# Shaping a nanobody against a stress responsive A/B barrel protein

The target is the Stress responsive A/B Barrel Domain protein from Planctomycetia: MSKGHLTHSVFFTLKDPSDENIQKLVDDCYQYLSSGEGLISLHAGARIPDLDRPVNDDQFHVALIVILESREAHDAYQEMADHITFIERNKESWASVRVFDATS

The starting nanobody, numbered sequentially along its chain, is: EVQLQASGGGFVQPGGSLRLSCAASGSTDDISRVGWFRQAPGKEREFVSAIRLRGEEVSYYADSVKGRFTISRDNSKNTVYLQMNSLRAEDTATYYCAPVYTFSDALGKTYWGQGTQVTVSS

Every structure and effect described here is a computed prediction, not a measurement.

## CDR3 beside target K91, and CDR1 beside target E79

The first variant carries Y101I in the binder's CDR3, where the tyrosine rests against target K91. The predicted effect is neutral, so the starting design remains the template, the best design so far on which each variant is built. I101 touches target I87 as well as K91, but contacts are lost elsewhere, including a hydrogen bond from the backbone of binder G108 to K91. Gains and losses may roughly cancel.

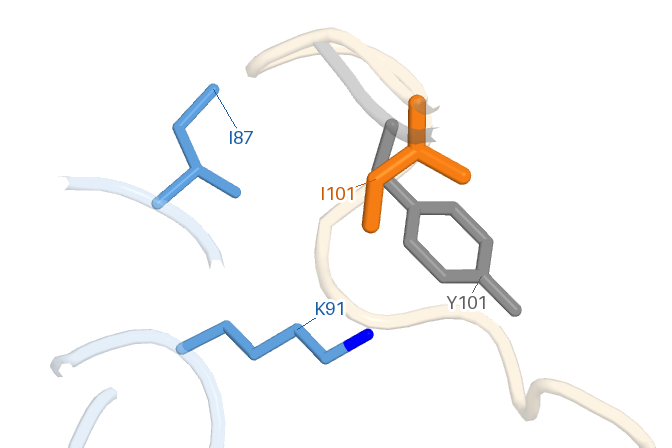
Y101I beside target I87 and K91, with the old side chain in gray, the new one in orange and target residues in blue. Each close-up shows one of several predicted models, with close polar atoms joined by dashes; the text counts only contacts that most of the models share.

Next, R33K in CDR1 is paired with G108A in CDR3. R33 only grazes target E79, while G108 makes its backbone hydrogen bond to target K91. The pair has a negative predicted effect. No reliable bound arrangement emerges, and neither mutation can be blamed alone.

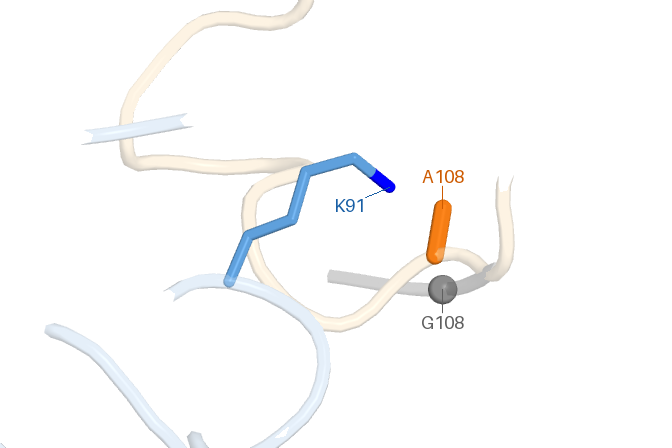
G108A near target K91, with the variant laid onto the template's pose.

Another variant combines R33T with T110N. Whereas R33 lies at the fringe of target E79, T110 in CDR3 hydrogen bonds to target K91 and, through its backbone, to E92. Here too the predicted effect is negative, and the nanobody's placement is uncertain. Asparagine may be unable to reproduce threonine's bonding geometry, though R33T could also be responsible.

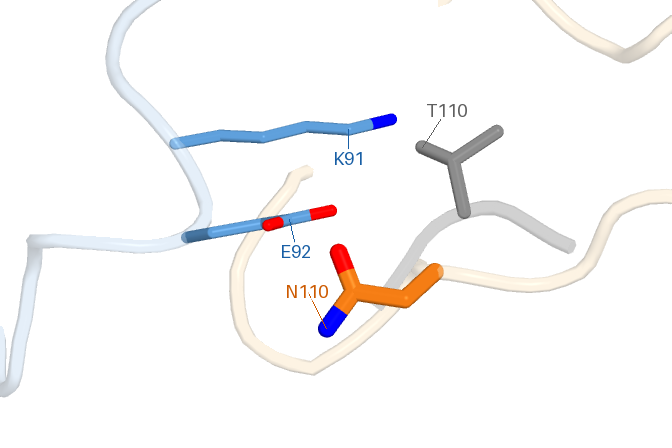
T110N with target K91 and E92.

Y101H returns to the tyrosine lying against target K91. The predicted effect is positive, and this variant becomes the template. H101 forms a hydrogen bond to K91, although the G108 bond to that lysine and the contact of binder F37 with target I84 disappear. A compact ring whose nitrogen can accept a hydrogen bond probably suits this charged stretch of helix.

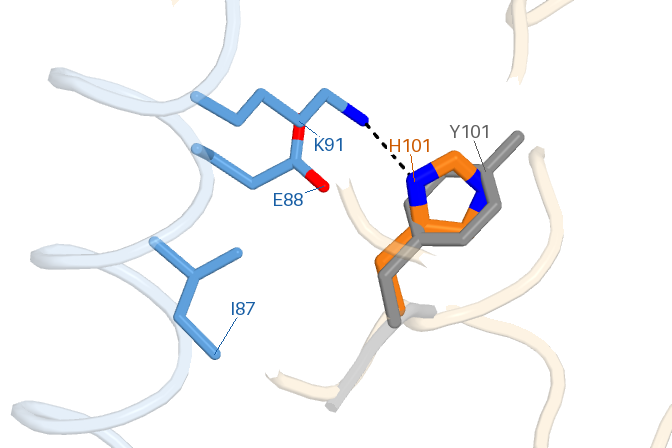
Y101H among target I87, E88 and K91.

## The hydrophobic pocket and the CDR1 edge

F103I alters the CDR3 residue that sits in a largely hydrophobic target pocket, formed by strand residues V10, F12, V97 and V99, helix residues H83, F86 and I87, and loop residue W94. Its predicted effect is strongly negative, with no dependable model of the complex. The shorter, branched isoleucine probably cannot fill a space that accommodates a flat ring.

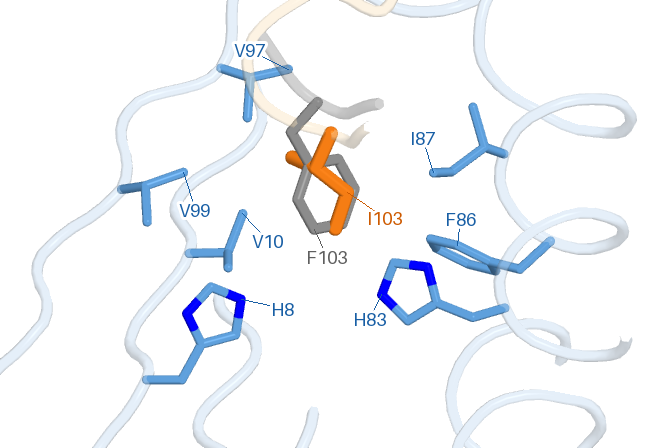
F103I surrounded by target H8, V10, H83, F86, I87, V97 and V99.

F103M changes the same pocket residue, this time together with R33F, which replaces an arginine skimming target Q78, E79 and I84. The result is a strongly negative predicted effect, and the binding mode is unresolved. Flexible methionine may be a poor substitute for an aromatic ring, but its share cannot be separated from that of R33F.

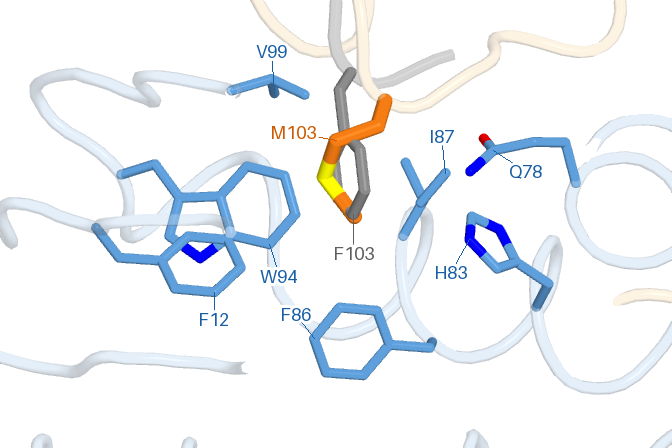
F103M with target F12, Q78, H83, F86, I87, W94 and V99.

R33W changes only that CDR1 arginine, with its glancing contacts to target Q78, E79 and I84. The predicted effect is strongly negative, and the nanobody finds no convincing position. Such light contacts do not explain so large a loss. Tryptophan may be too bulky here, or a positive charge near E79 may matter.

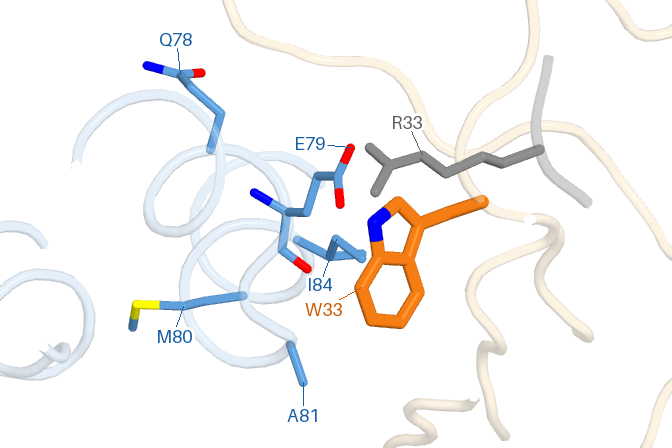
R33W beside target Q78, E79, M80, A81 and I84.

## The helical face and the loop around target W94

T102I replaces a CDR3 threonine that just brushes target I87. In the prediction, the effect is strongly negative, leaving no trustworthy pose. The contacts offer little explanation, though threonine might help shape the loop that presents binder F103 to the pocket.

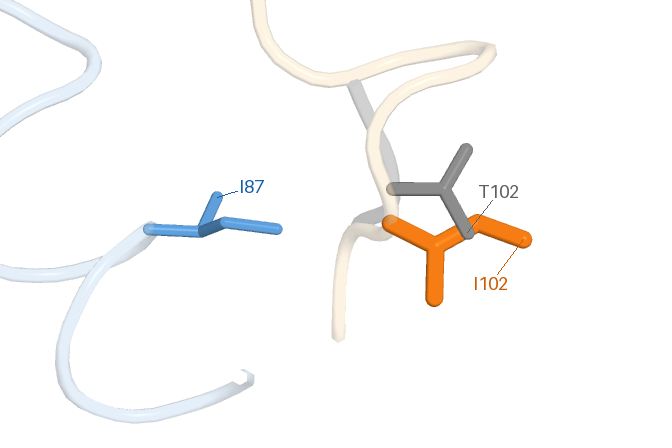
T102I next to target I87.

In CDR2, R52K exchanges an arginine that forms a salt bridge with target E79. The predicted effect is negative, even though K52 keeps the bridge. Charge alone thus seems insufficient, perhaps because arginine's broad guanidinium group pairs with a carboxylate better than lysine's single amine does.

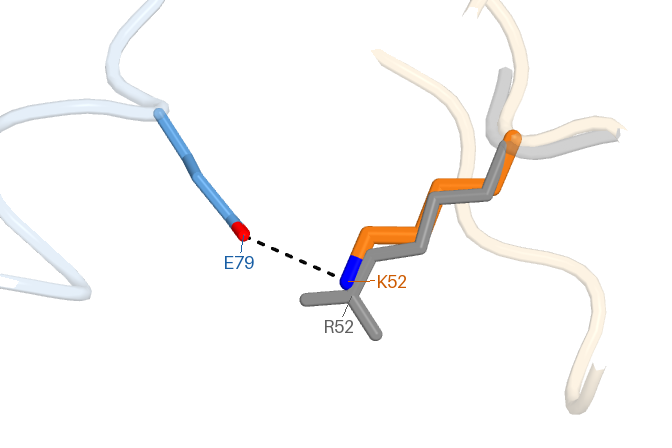
R52K facing target E79.

L107I changes a CDR3 leucine that leans on target W94 and A95. This mutation has a strongly negative predicted effect, and the complex cannot be modelled with confidence. The two side chains are equal in size, but isoleucine branches closer to the backbone and may restrict how the loop bends.

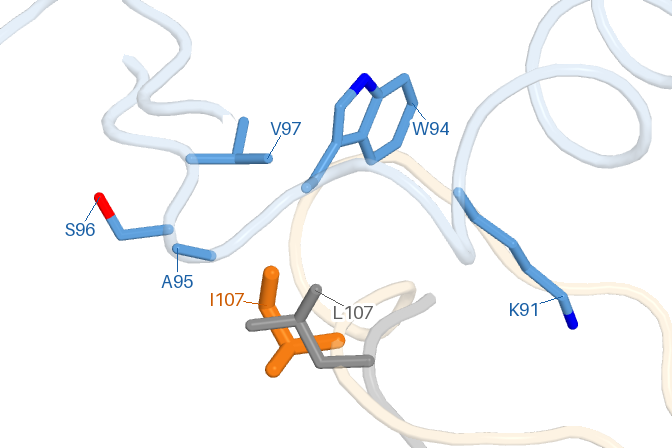
L107I alongside target K91, W94, A95, S96 and V97.

One position earlier, A106K replaces an alanine nestled against target W94. Again the predicted effect is strongly negative. There is no reliable structure to inspect, but a long, charged side chain may crowd W94 or be repelled by nearby target K91.

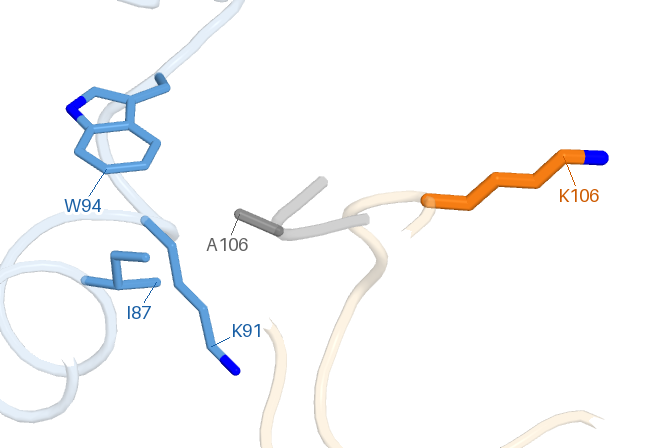
A106K near target I87, K91 and W94, with the variant laid onto the template's pose.

The next variant joins R52K with V100L, altering both the salt bridge partner of target E79 and a CDR3 valine in contact with target I84. Together they give a strongly negative predicted effect and no settled pose. Because R52K alone costs less, V100L probably adds to the damage, perhaps by crowding the helix.

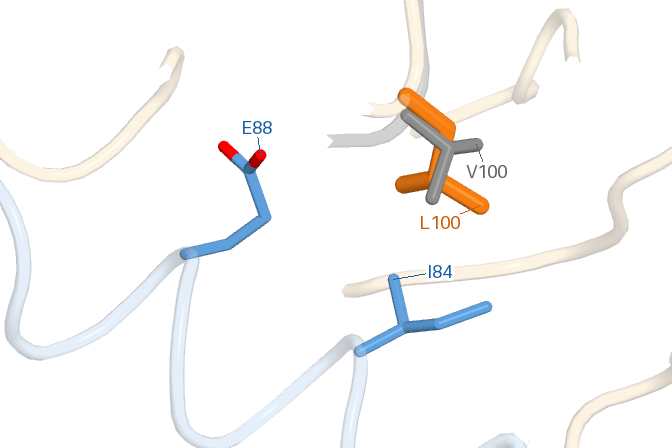
V100L near target I84 and E88, with the variant laid onto the template's pose.

## CDR3 from the pocket to its rim

H101F replaces the histidine that hydrogen bonds to target K91. The predicted effect is strongly negative, and the nanobody's position becomes uncertain. Phenylalanine cannot make that bond, yet nonpolar isoleucine does about as well as tyrosine, so polarity is not the whole story. A large ring with no polar group may be particularly ill suited here.

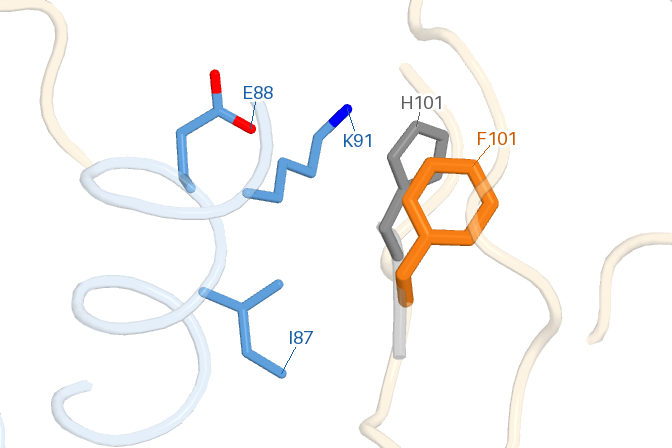
H101F among target I87, E88 and K91.

L107G removes the side chain resting on target W94 and A95. With a positive predicted effect, it joins Y101H in the template. The G107 backbone now hydrogen bonds to target K15 and to the backbones of target K91 and W94. Binder H101 shifts its hydrogen bond to target E88 while still touching K91, binder F37 regains target I84, and binder F103 loses touch with target V99. Glycine's small size and flexibility probably let the main chain approach the target, which would also fit the poor result with isoleucine.

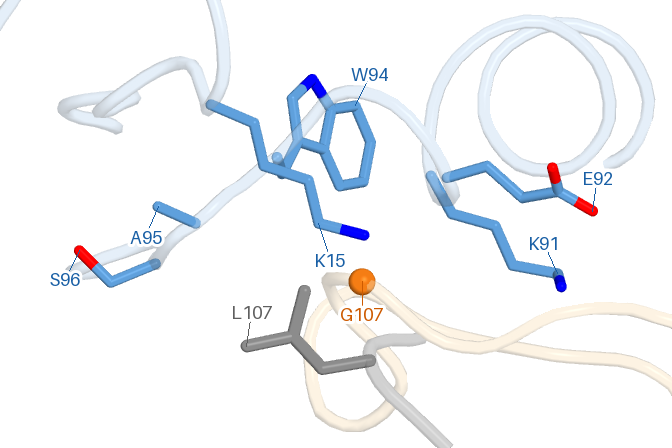
L107G with target K15, K91, E92, W94, A95 and S96.

T102N revisits the threonine in marginal contact with target I87. Against the new template, the predicted effect is strongly negative, with no clear bound arrangement. Since polar and nonpolar replacements both fare badly, the loop may depend on threonine's particular combination of shape and hydroxyl group. The contacts themselves do not show why.

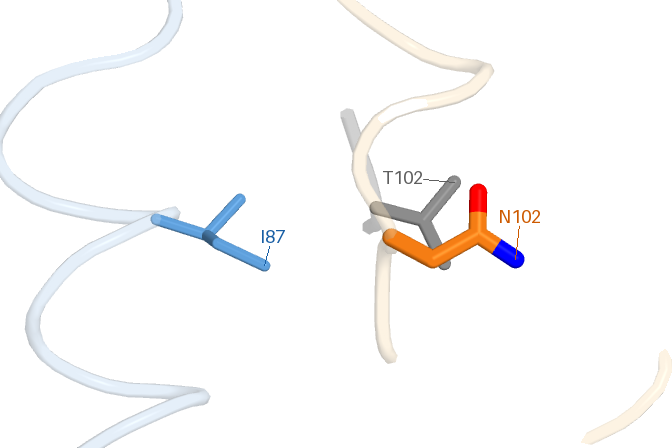
T102N next to target I87.

F103Y and G108F come together in CDR3. F103 occupies the hydrophobic pocket, and in this template the G108 backbone once more hydrogen bonds to target K91. The predicted effect is strongly positive, and both mutations are kept. Y103 retains the pocket contacts and reaches target V99, while F108 gives up the backbone bond and only grazes target K91 and E92. Binder R33 now lies against target E79 and hydrogen bonds to its backbone. Tyrosine may fill the pocket more completely, or F108 may reshape the loop, but no variant isolates either mutation.

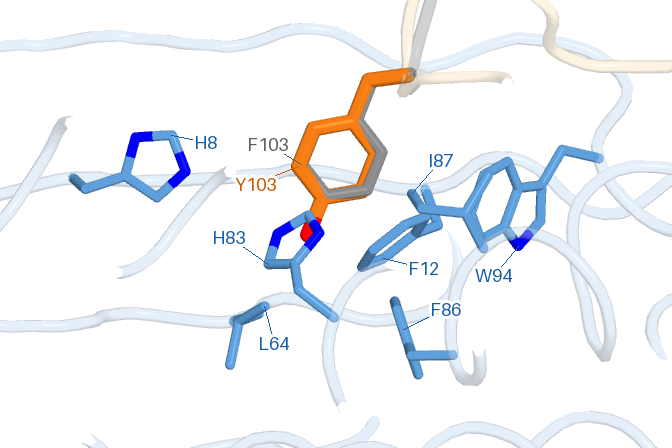
F103Y surrounded by target H8, F12, L64, H83, F86, I87 and W94.

## The interface as a whole

The best design overall carries Y101H, F103Y, L107G and G108F. Their combined predicted effect relative to the start is strongly positive, and the interface is modelled with confidence.

Its sequence is: EVQLQASGGGFVQPGGSLRLSCAASGSTDDISRVGWFRQAPGKEREFVSAIRLRGEEVSYYADSVKGRFTISRDNSKNTVYLQMNSLRAEDTATYYCAPVHTYSDAGFKTYWGQGTQVTVSS

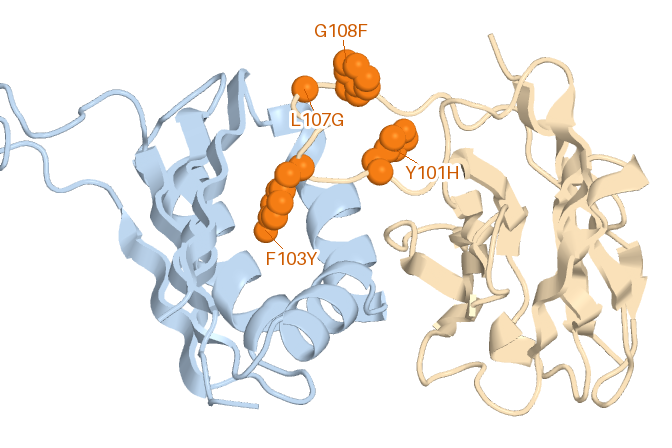
The final complex, with the target in pale blue, the binder in pale orange and the side chains that differ from the start as orange spheres.

The predictions favor an aromatic ring at binder position 103, seated between the target's strands and helix. Around it, they favor histidine at 101 for hydrogen bonding near target E88 and K91, threonine at 102, alanine at 106 against target W94, and glycine at 107 for backbone hydrogen bonds.

Along the helical face, binder F37, F47 and V100 supply nonpolar cover for target I84. Polar and charged partners surround them: binder R33, R52 and Y60 meet target E79, binder E44 pairs with target R89, and binder T110 bonds to target E88 and K91.

The predictions disfavor isoleucine at 102, 103 or 107, asparagine at 102, phenylalanine at 101, tryptophan at 33, and lysine at 52 or 106. Against this target, matching a side chain's charge or hydrophobicity appears insufficient unless its shape also fits.